Designing a nanobody against an XRE family regulator

A lone tyrosine is the only aromatic residue in a mostly helical site on the target, an XRE family transcriptional regulator from an unclassified Mesorhizobium. Every structure and every effect on binding described here comes from computation, not experiment.

Target, possibly one domain of the protein: MNRKPDLNDLEGDIGQMATLLDLLVDRLVDSPEYTDTSSVALGQSVSLSIVLRDMAERMRVTMATVHQAWLDERRAPH

Starting nanobody: EVQLVESGGGLVQPGGSLRLSCAASGVNLNNNFVGWFRQAPGKGREFVATHLSYRTTDRTNYADSVKGRFTISRDNAGNSVYLQMNSLRAEDTAVYYCLFRPLGLAALTGESQYWGQGTQVTVSS

Predicted structure:
Amino acid sequence: MNRKPDLNDLEGDIGQMATLLDLLVDRLVDSPEYTDTSSVALGQSVSLSIVLRDMAERMRVTMATVHQAWLDERRAPH
Amino acid sequence: EVQLVESGGGLVQPGGSLRLSCAASGVNLNNNFVGWFRQAPGKGREFVATHLSYRTTDRTNYADSVKGRFTISRDNAGNSVYLQMNSLRAEDTAVYYCLFRPLGLAALTGESQYWGQGTQVTVSS
């Protein structure tokens, strides 16, 4: 039986993406070719990865806020 | 317009000290990659010291030839980066360049990196 996706699944996917991008950035910035600036392409790739990490973290925070507000509204006695 | 202006070079005896400065304009040095590179006559440009600072990411690196003698630092309020050079040797003689590499969203809209004009450091008796 397949369970239909819900907001918890989406929040989990966003969190996993943020974690993986953190790991990617850490791996790239520790490379010698980035540090000594010998690869322009690697420098550009690291900058893009940092932007993506930043976006994913903002998405995670926004998702947590919106999801909690949605849960609170469903619980309110009105 | 991004501009980097180095200063503080000069003639110094072996064992002496110098402090290089790089003043930046047209860019905020927060959340970026900055560094110092050098080029001796007839040689290629060589990595000296770099500092990466972006949110939770912070990395400082030195070339093996300068570890323990040189220190990179920043003054974000003054929008400047520095290189303190101690225990100078003849082989440190070079033109020193400041480097700025934008990170984050700024990296998507401009040059991939910027260089200053250079400042001469001469270590000689």

Numbering runs sequentially along each chain, without an antibody scheme. Each step edits the nanobody and is compared with the reference, the best design so far, initially the starting sequence.

Step 1. CDR3 Ser112 grazes the target's Val40. What does the much bulkier S112W do?

Result: Predicted binding is about the same, so the reference stays. The tryptophan lies against the target's Thr37, Ser39, Val40 and Gly43, but the binder's framework loses contacts with target Asp36, which may offset the gain.

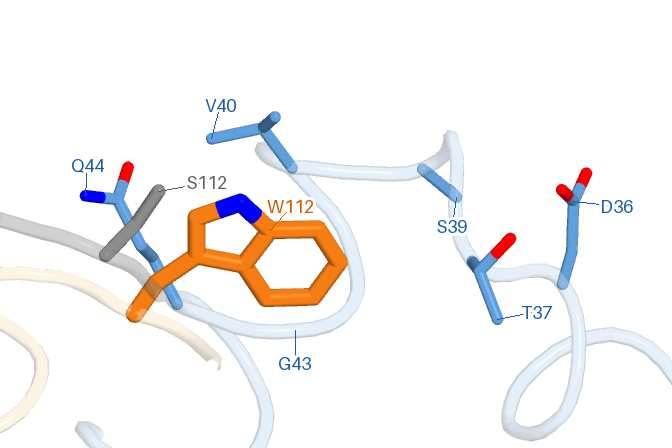
S112W near target Thr37, Ser39, Val40 and Gly43, with the old side chain gray, the new one orange and target residues blue. Only one of the repeated predictions is pictured each time, with dashes for its possible hydrogen bonds; the description keeps to bonds found in a majority of the models.

Step 2. In CDR3, Gly104 brushes the target's Ser47 and Val51, and Ala107 brushes Ser47. How do G104E and A107N fare together?

Result: The pair is inferior by the score, with no reliable binding pose. Larger polar side chains may not fit so close to the helix, though either edit could be responsible.

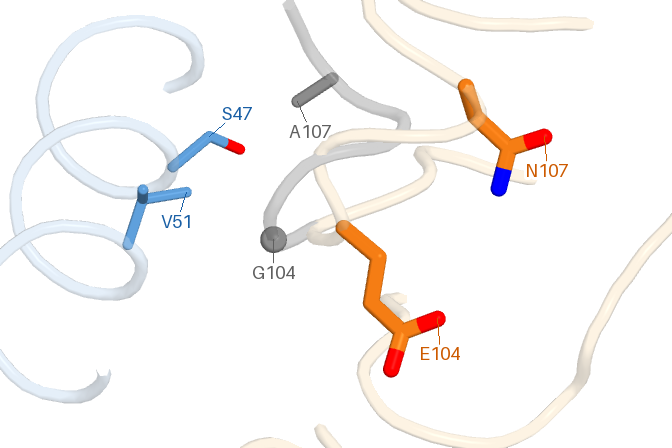
G104E and A107N, laid onto the reference pose, beside target Ser47 and Val51.

Step 3. CDR3 Pro102 lightly touches the target's Ser47. What follows from P102S?

Result: The score hardly moves, and the edit is not kept. Serine makes the same light contact, while the binder's Gly104 backbone gains a hydrogen bond to target Ser47. The loop apparently does not need proline's rigidity.

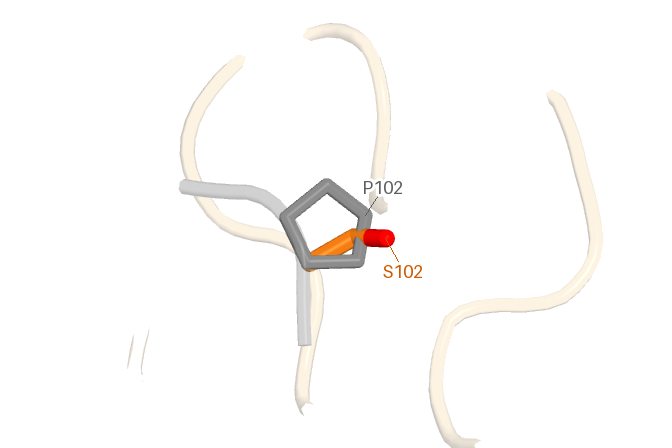
P102S, with no target residue close enough to be drawn.

Step 4. CDR1 Phe33 rests against the target's Tyr34, Thr35 and Thr37, while CDR3 Glu111 has no lasting contact. What happens with F33N and E111D?

Result: Predicted binding is essentially unchanged, and the reference stands. Asn33 hydrogen-bonds to target Tyr34, and Asp111 still makes no steady contact. New hydrogen bonds, including two from the binder's Arg101, may compensate for the lost ring.

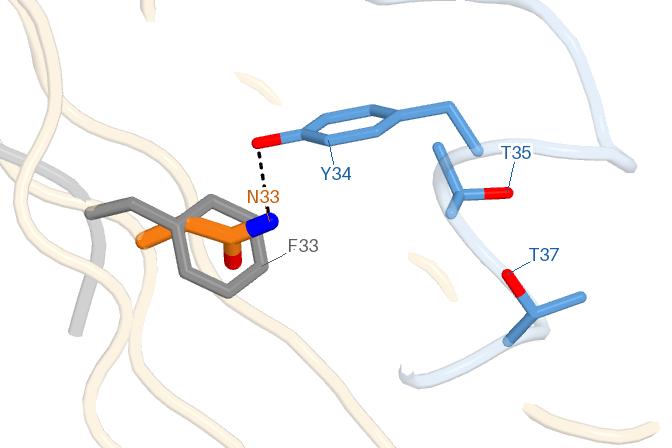
F33N near target Tyr34, Thr35 and Thr37.

Step 5. In CDR2, Tyr54 contacts the target's Ile50 and hydrogen-bonds to Asp54, while Arg59 touches Val29 and forms salt bridges with Asp26 and Asp30. What do Y54M and R59Y do?

Result: Together they are expected to hurt, and the variant cannot be placed with confidence. Methionine lacks the hydroxyl and tyrosine lacks the charge, so either loss could matter.

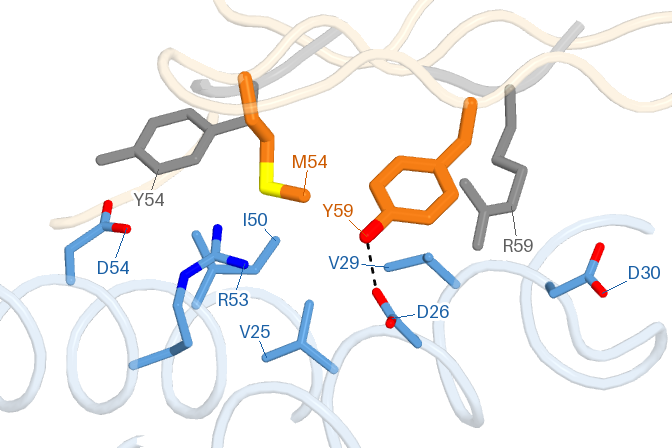
Y54M and R59Y near target Asp26, Asp30, Ile50 and Asp54.

Step 6. CDR3 Arg101 lies against the target's Tyr34 and Thr37 and hydrogen-bonds to the Tyr34 backbone. Binder Ser112 still grazes target Val40. What of R101P with S112F?

Result: Predicted binding is far weaker, with no dependable pose. Proline cannot donate a hydrogen bond and may distort the loop. Since position 112 tolerated tryptophan, R101P is the likelier cause, though it is not tested alone.

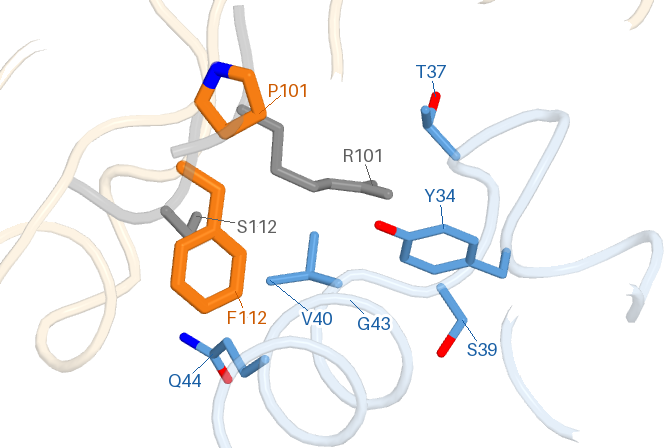
R101P and S112F, laid onto the reference pose, near target Tyr34, Thr37 and Val40.

Step 7. CDR2 Leu52 contacts the target's Val29, and Ser112 skims its Val40. How does L52F fare alongside S112W?

Result: This design is far superior by the score and becomes the reference, carrying both edits forward. Phe52 reaches the target's Val25, Val29, Tyr34 and Val46, and Trp112 rests on Val40. The binder's Arg55 switches its salt bridge from target Asp54 to Asp22. Because S112W alone changed little, the gain points to L52F, at least with Trp112 present. The ring probably fills a hydrophobic pocket that leucine only partly occupied.

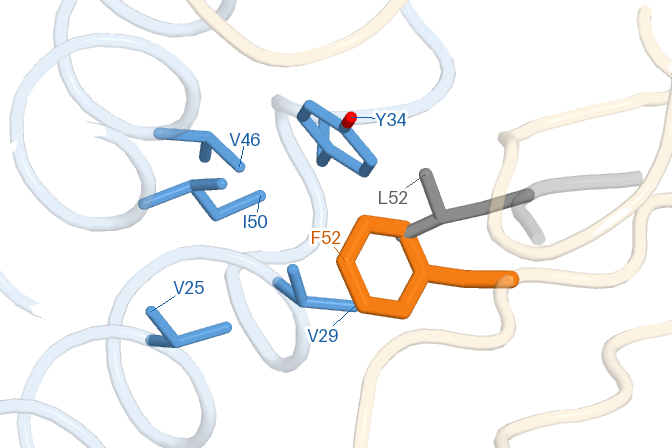
L52F among target Val25, Val29, Tyr34, Val46 and Ile50.

Step 8. CDR3 Gln113 just reaches the target's Thr37. What does shortening it with Q113N do?

Result: There is no clear change in predicted binding, so glutamine stays. Asparagine keeps the faint contact, suggesting that this position contributes little.

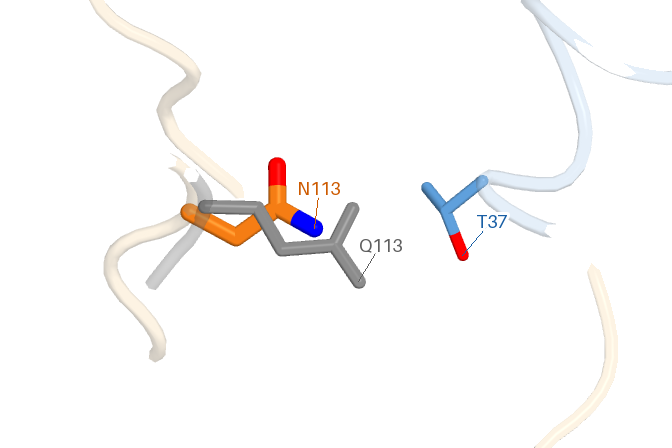
Q113N beside target Thr37.

Step 9. CDR2 Thr50 brushes the target's Thr35, and CDR3 Leu105 brushes its Val51. How are T50E and L105N received?

Result: The pair is predicted to impair binding severely, and no credible pose emerges. Glutamate may bury a charge, and asparagine is a poor partner for valine, but their effects cannot be separated.

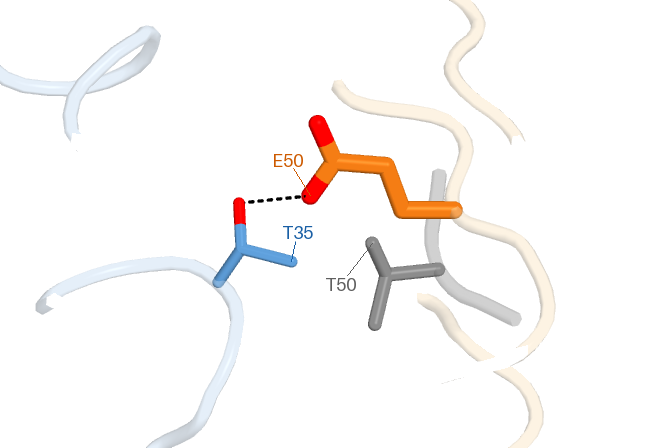
T50E beside target Thr35.

Step 10. The binder's Tyr54 now lies against target Ile50 and Arg53 and hydrogen-bonds to Asp54. What happens with Y54L?

Result: Predicted binding is much weaker, and the pose is uncertain. Hydrophobicity alone seems insufficient: leucine offers neither the flat ring nor the hydroxyl.

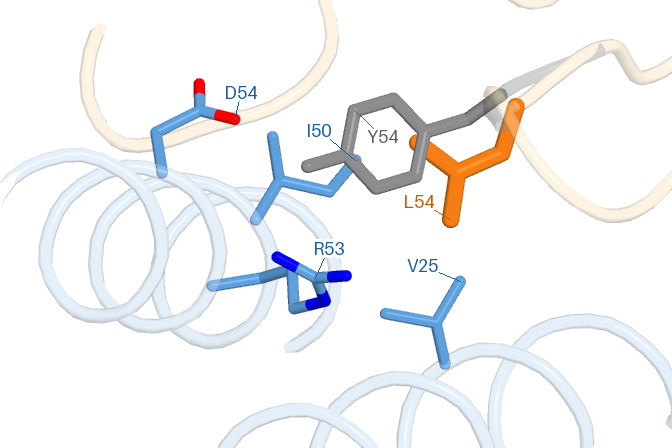
Y54L, laid onto the reference pose, near target Ile50, Arg53 and Asp54.

Step 11. Binder Tyr54 has those same contacts, and Pro102 skims the target's Ser47. What do Y54K and P102R, two positive charges, do?

Result: The variant is far inferior by the score and has no trustworthy pose. Lysine might pair with target Asp54, but it also brings like charge near Arg53 and removes the ring. Arginine at 102 could add crowding.

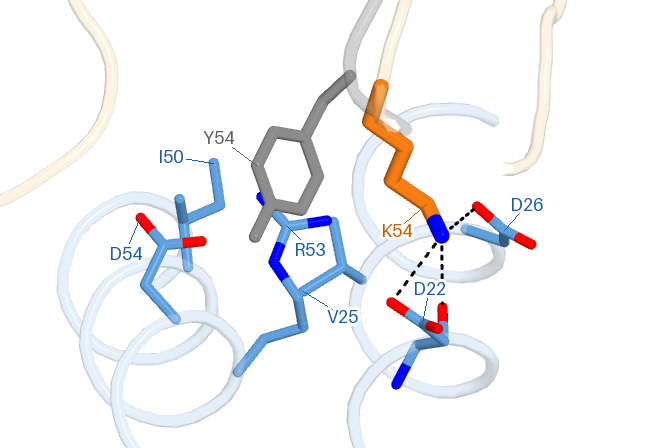
Y54K near target Ile50, Arg53 and Asp54.

Step 12. In CDR2, Thr50 lightly touches the target's Thr35, and Thr56 its Asp22. What comes of T50G with T56W?

Result: These edits are expected to hurt. Gly50 makes no steady contact, and Trp56 settles against target Asp22, whose salt bridge with binder Arg55 disappears. Trading an ion pair for a ring beside an acid may be costly, though T50G could contribute too.

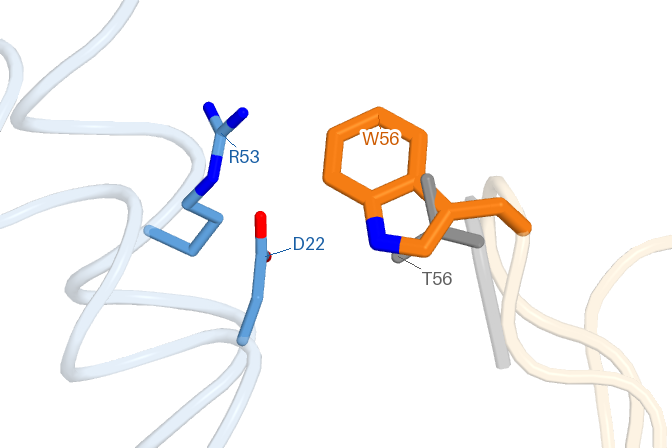
T56W near target Asp22 and Arg53.

Step 13. The binder's Phe52 sits among target Val25, Val29, Tyr34 and Val46. What does F52K do?

Result: By the score it is greatly inferior, and no convincing pose is found. Despite acids nearby, burying a charge among valines is probably too expensive.

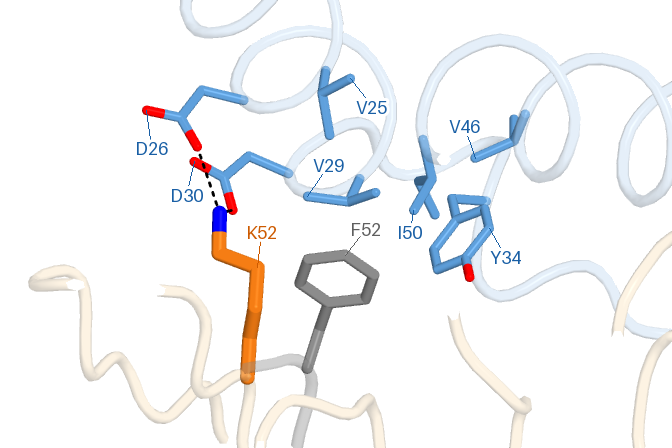
F52K near target Val25, Asp26, Val29, Asp30, Tyr34 and Val46.

Step 14. CDR3 Leu103 rests against the target's Ile50. How does the smaller, polar L103S fare?

Result: It is predicted to improve binding, and this design becomes the reference. Ser103 has no steady target contact, but the binder's Asn32 and Phe52 now reach target Ile50. A few contacts elsewhere are lost. Leucine may have been keeping its neighbors from settling against the helix.

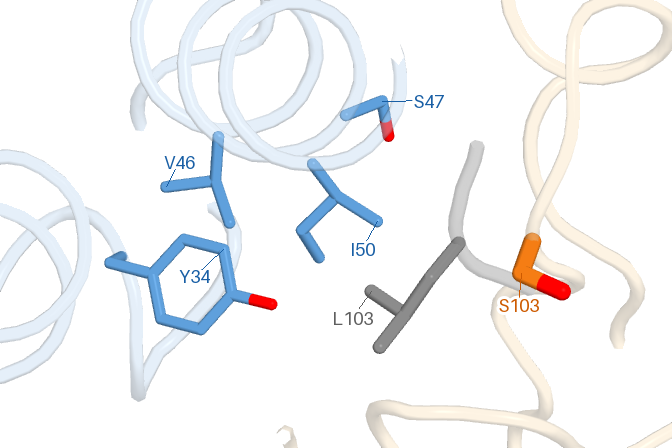
L103S near target Tyr34, Val46, Ser47 and Ile50.

Step 15. Binder Phe33 contacts the target's Tyr34 and Thr35, while Phe52 contacts Val25, Val29, Tyr34, Val46 and Ile50. What follows from F33M and F52L?

Result: Predicted binding is far weaker, without a reliable pose. Reverting to leucine plausibly leaves the pocket underfilled, in keeping with step 7, although methionine's share is unknown.

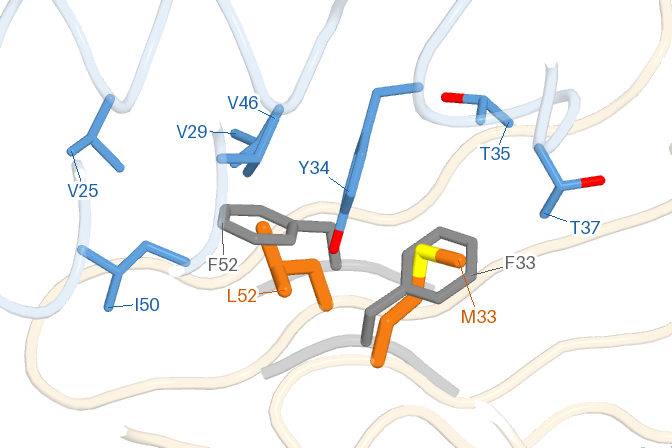
F33M and F52L near target Val25, Val29, Tyr34, Thr35 and Val46.

Step 16. CDR2 Thr57 now hydrogen-bonds to the target's Asp26. What does T57D do?

Result: It is expected to hurt badly, and the binder cannot be confidently positioned. Replacing a hydroxyl donor with a carboxylate likely turns attraction into repulsion.

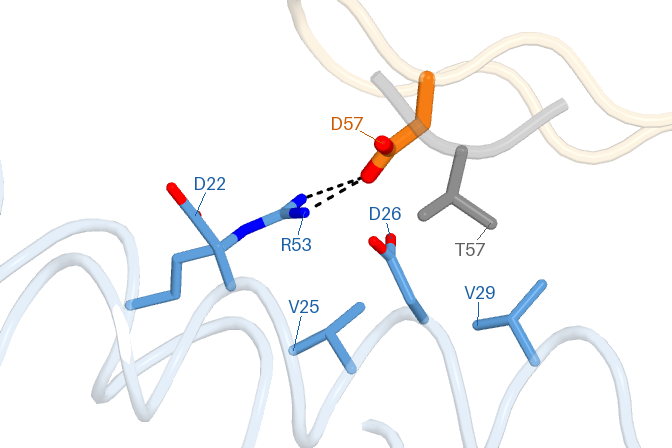
T57D near target Asp22, Asp26 and Arg53.

Step 17. Binder Phe52 remains surrounded by the target's Val25, Val29, Tyr34, Val46 and Ile50. What does the added hydroxyl of F52Y do?

Result: The edit is predicted to impair binding sharply, leaving the pose unresolved. The pocket may lack room or a hydrogen-bond partner for the hydroxyl.

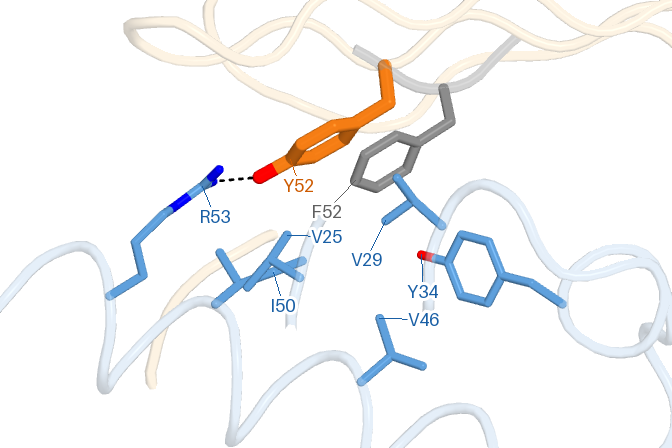
F52Y among target Val25, Val29, Tyr34, Val46 and Ile50.

The best design is the reference from step 14, carrying L52F, L103S and S112W. Its predicted binding is far stronger than that of the start, and its modelled interface is moderately confident.

Final nanobody: EVQLVESGGGLVQPGGSLRLSCAASGVNLNNNFVGWFRQAPGKGREFVATHFSYRTTDRTNYADSVKGRFTISRDNAGNSVYLQMNSLRAEDTAVYYCLFRPSGLAALTGEWQYWGQGTQVTVSS

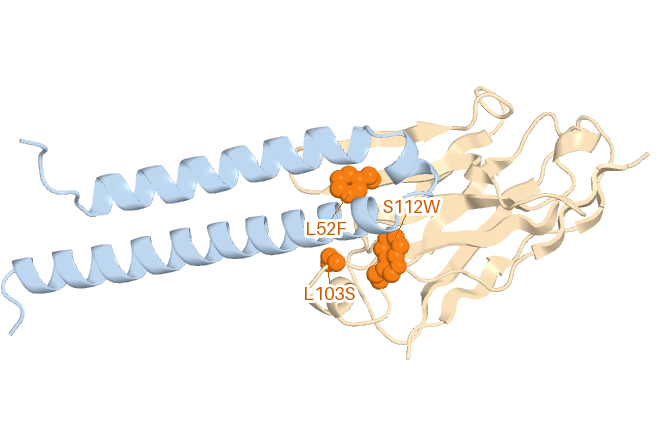
The final complex, with the target pale blue, the binder pale orange and side chains that differ from the start as orange spheres.

The predictions favor phenylalanine at binder position 52, in the pocket formed by target Val25, Val29, Tyr34, Val46 and Ile50, and serine over leucine at nearby position 103. They favor tyrosine at binder position 54, covering target Ile50 and Arg53 while hydrogen-bonding to Asp54. The target's Asp22, Asp26 and Asp30 appear to want positive charges and hydrogen-bond donors, supplied by binder Arg55, Thr57 and Arg59. Binder Leu105 and Leu108 cover target Val51 and Leu48, though neither is tested alone. Binder positions 33, 102, 112 and 113 each accept at least one substitution with little predicted effect.

The predictions argue against a charge or hydroxyl in the pocket, against replacing binder Tyr54 with leucine, and against an acid facing target Asp26. Extra contacts alone do not ensure a better score, and giving one up can be favorable when neighboring side chains take over.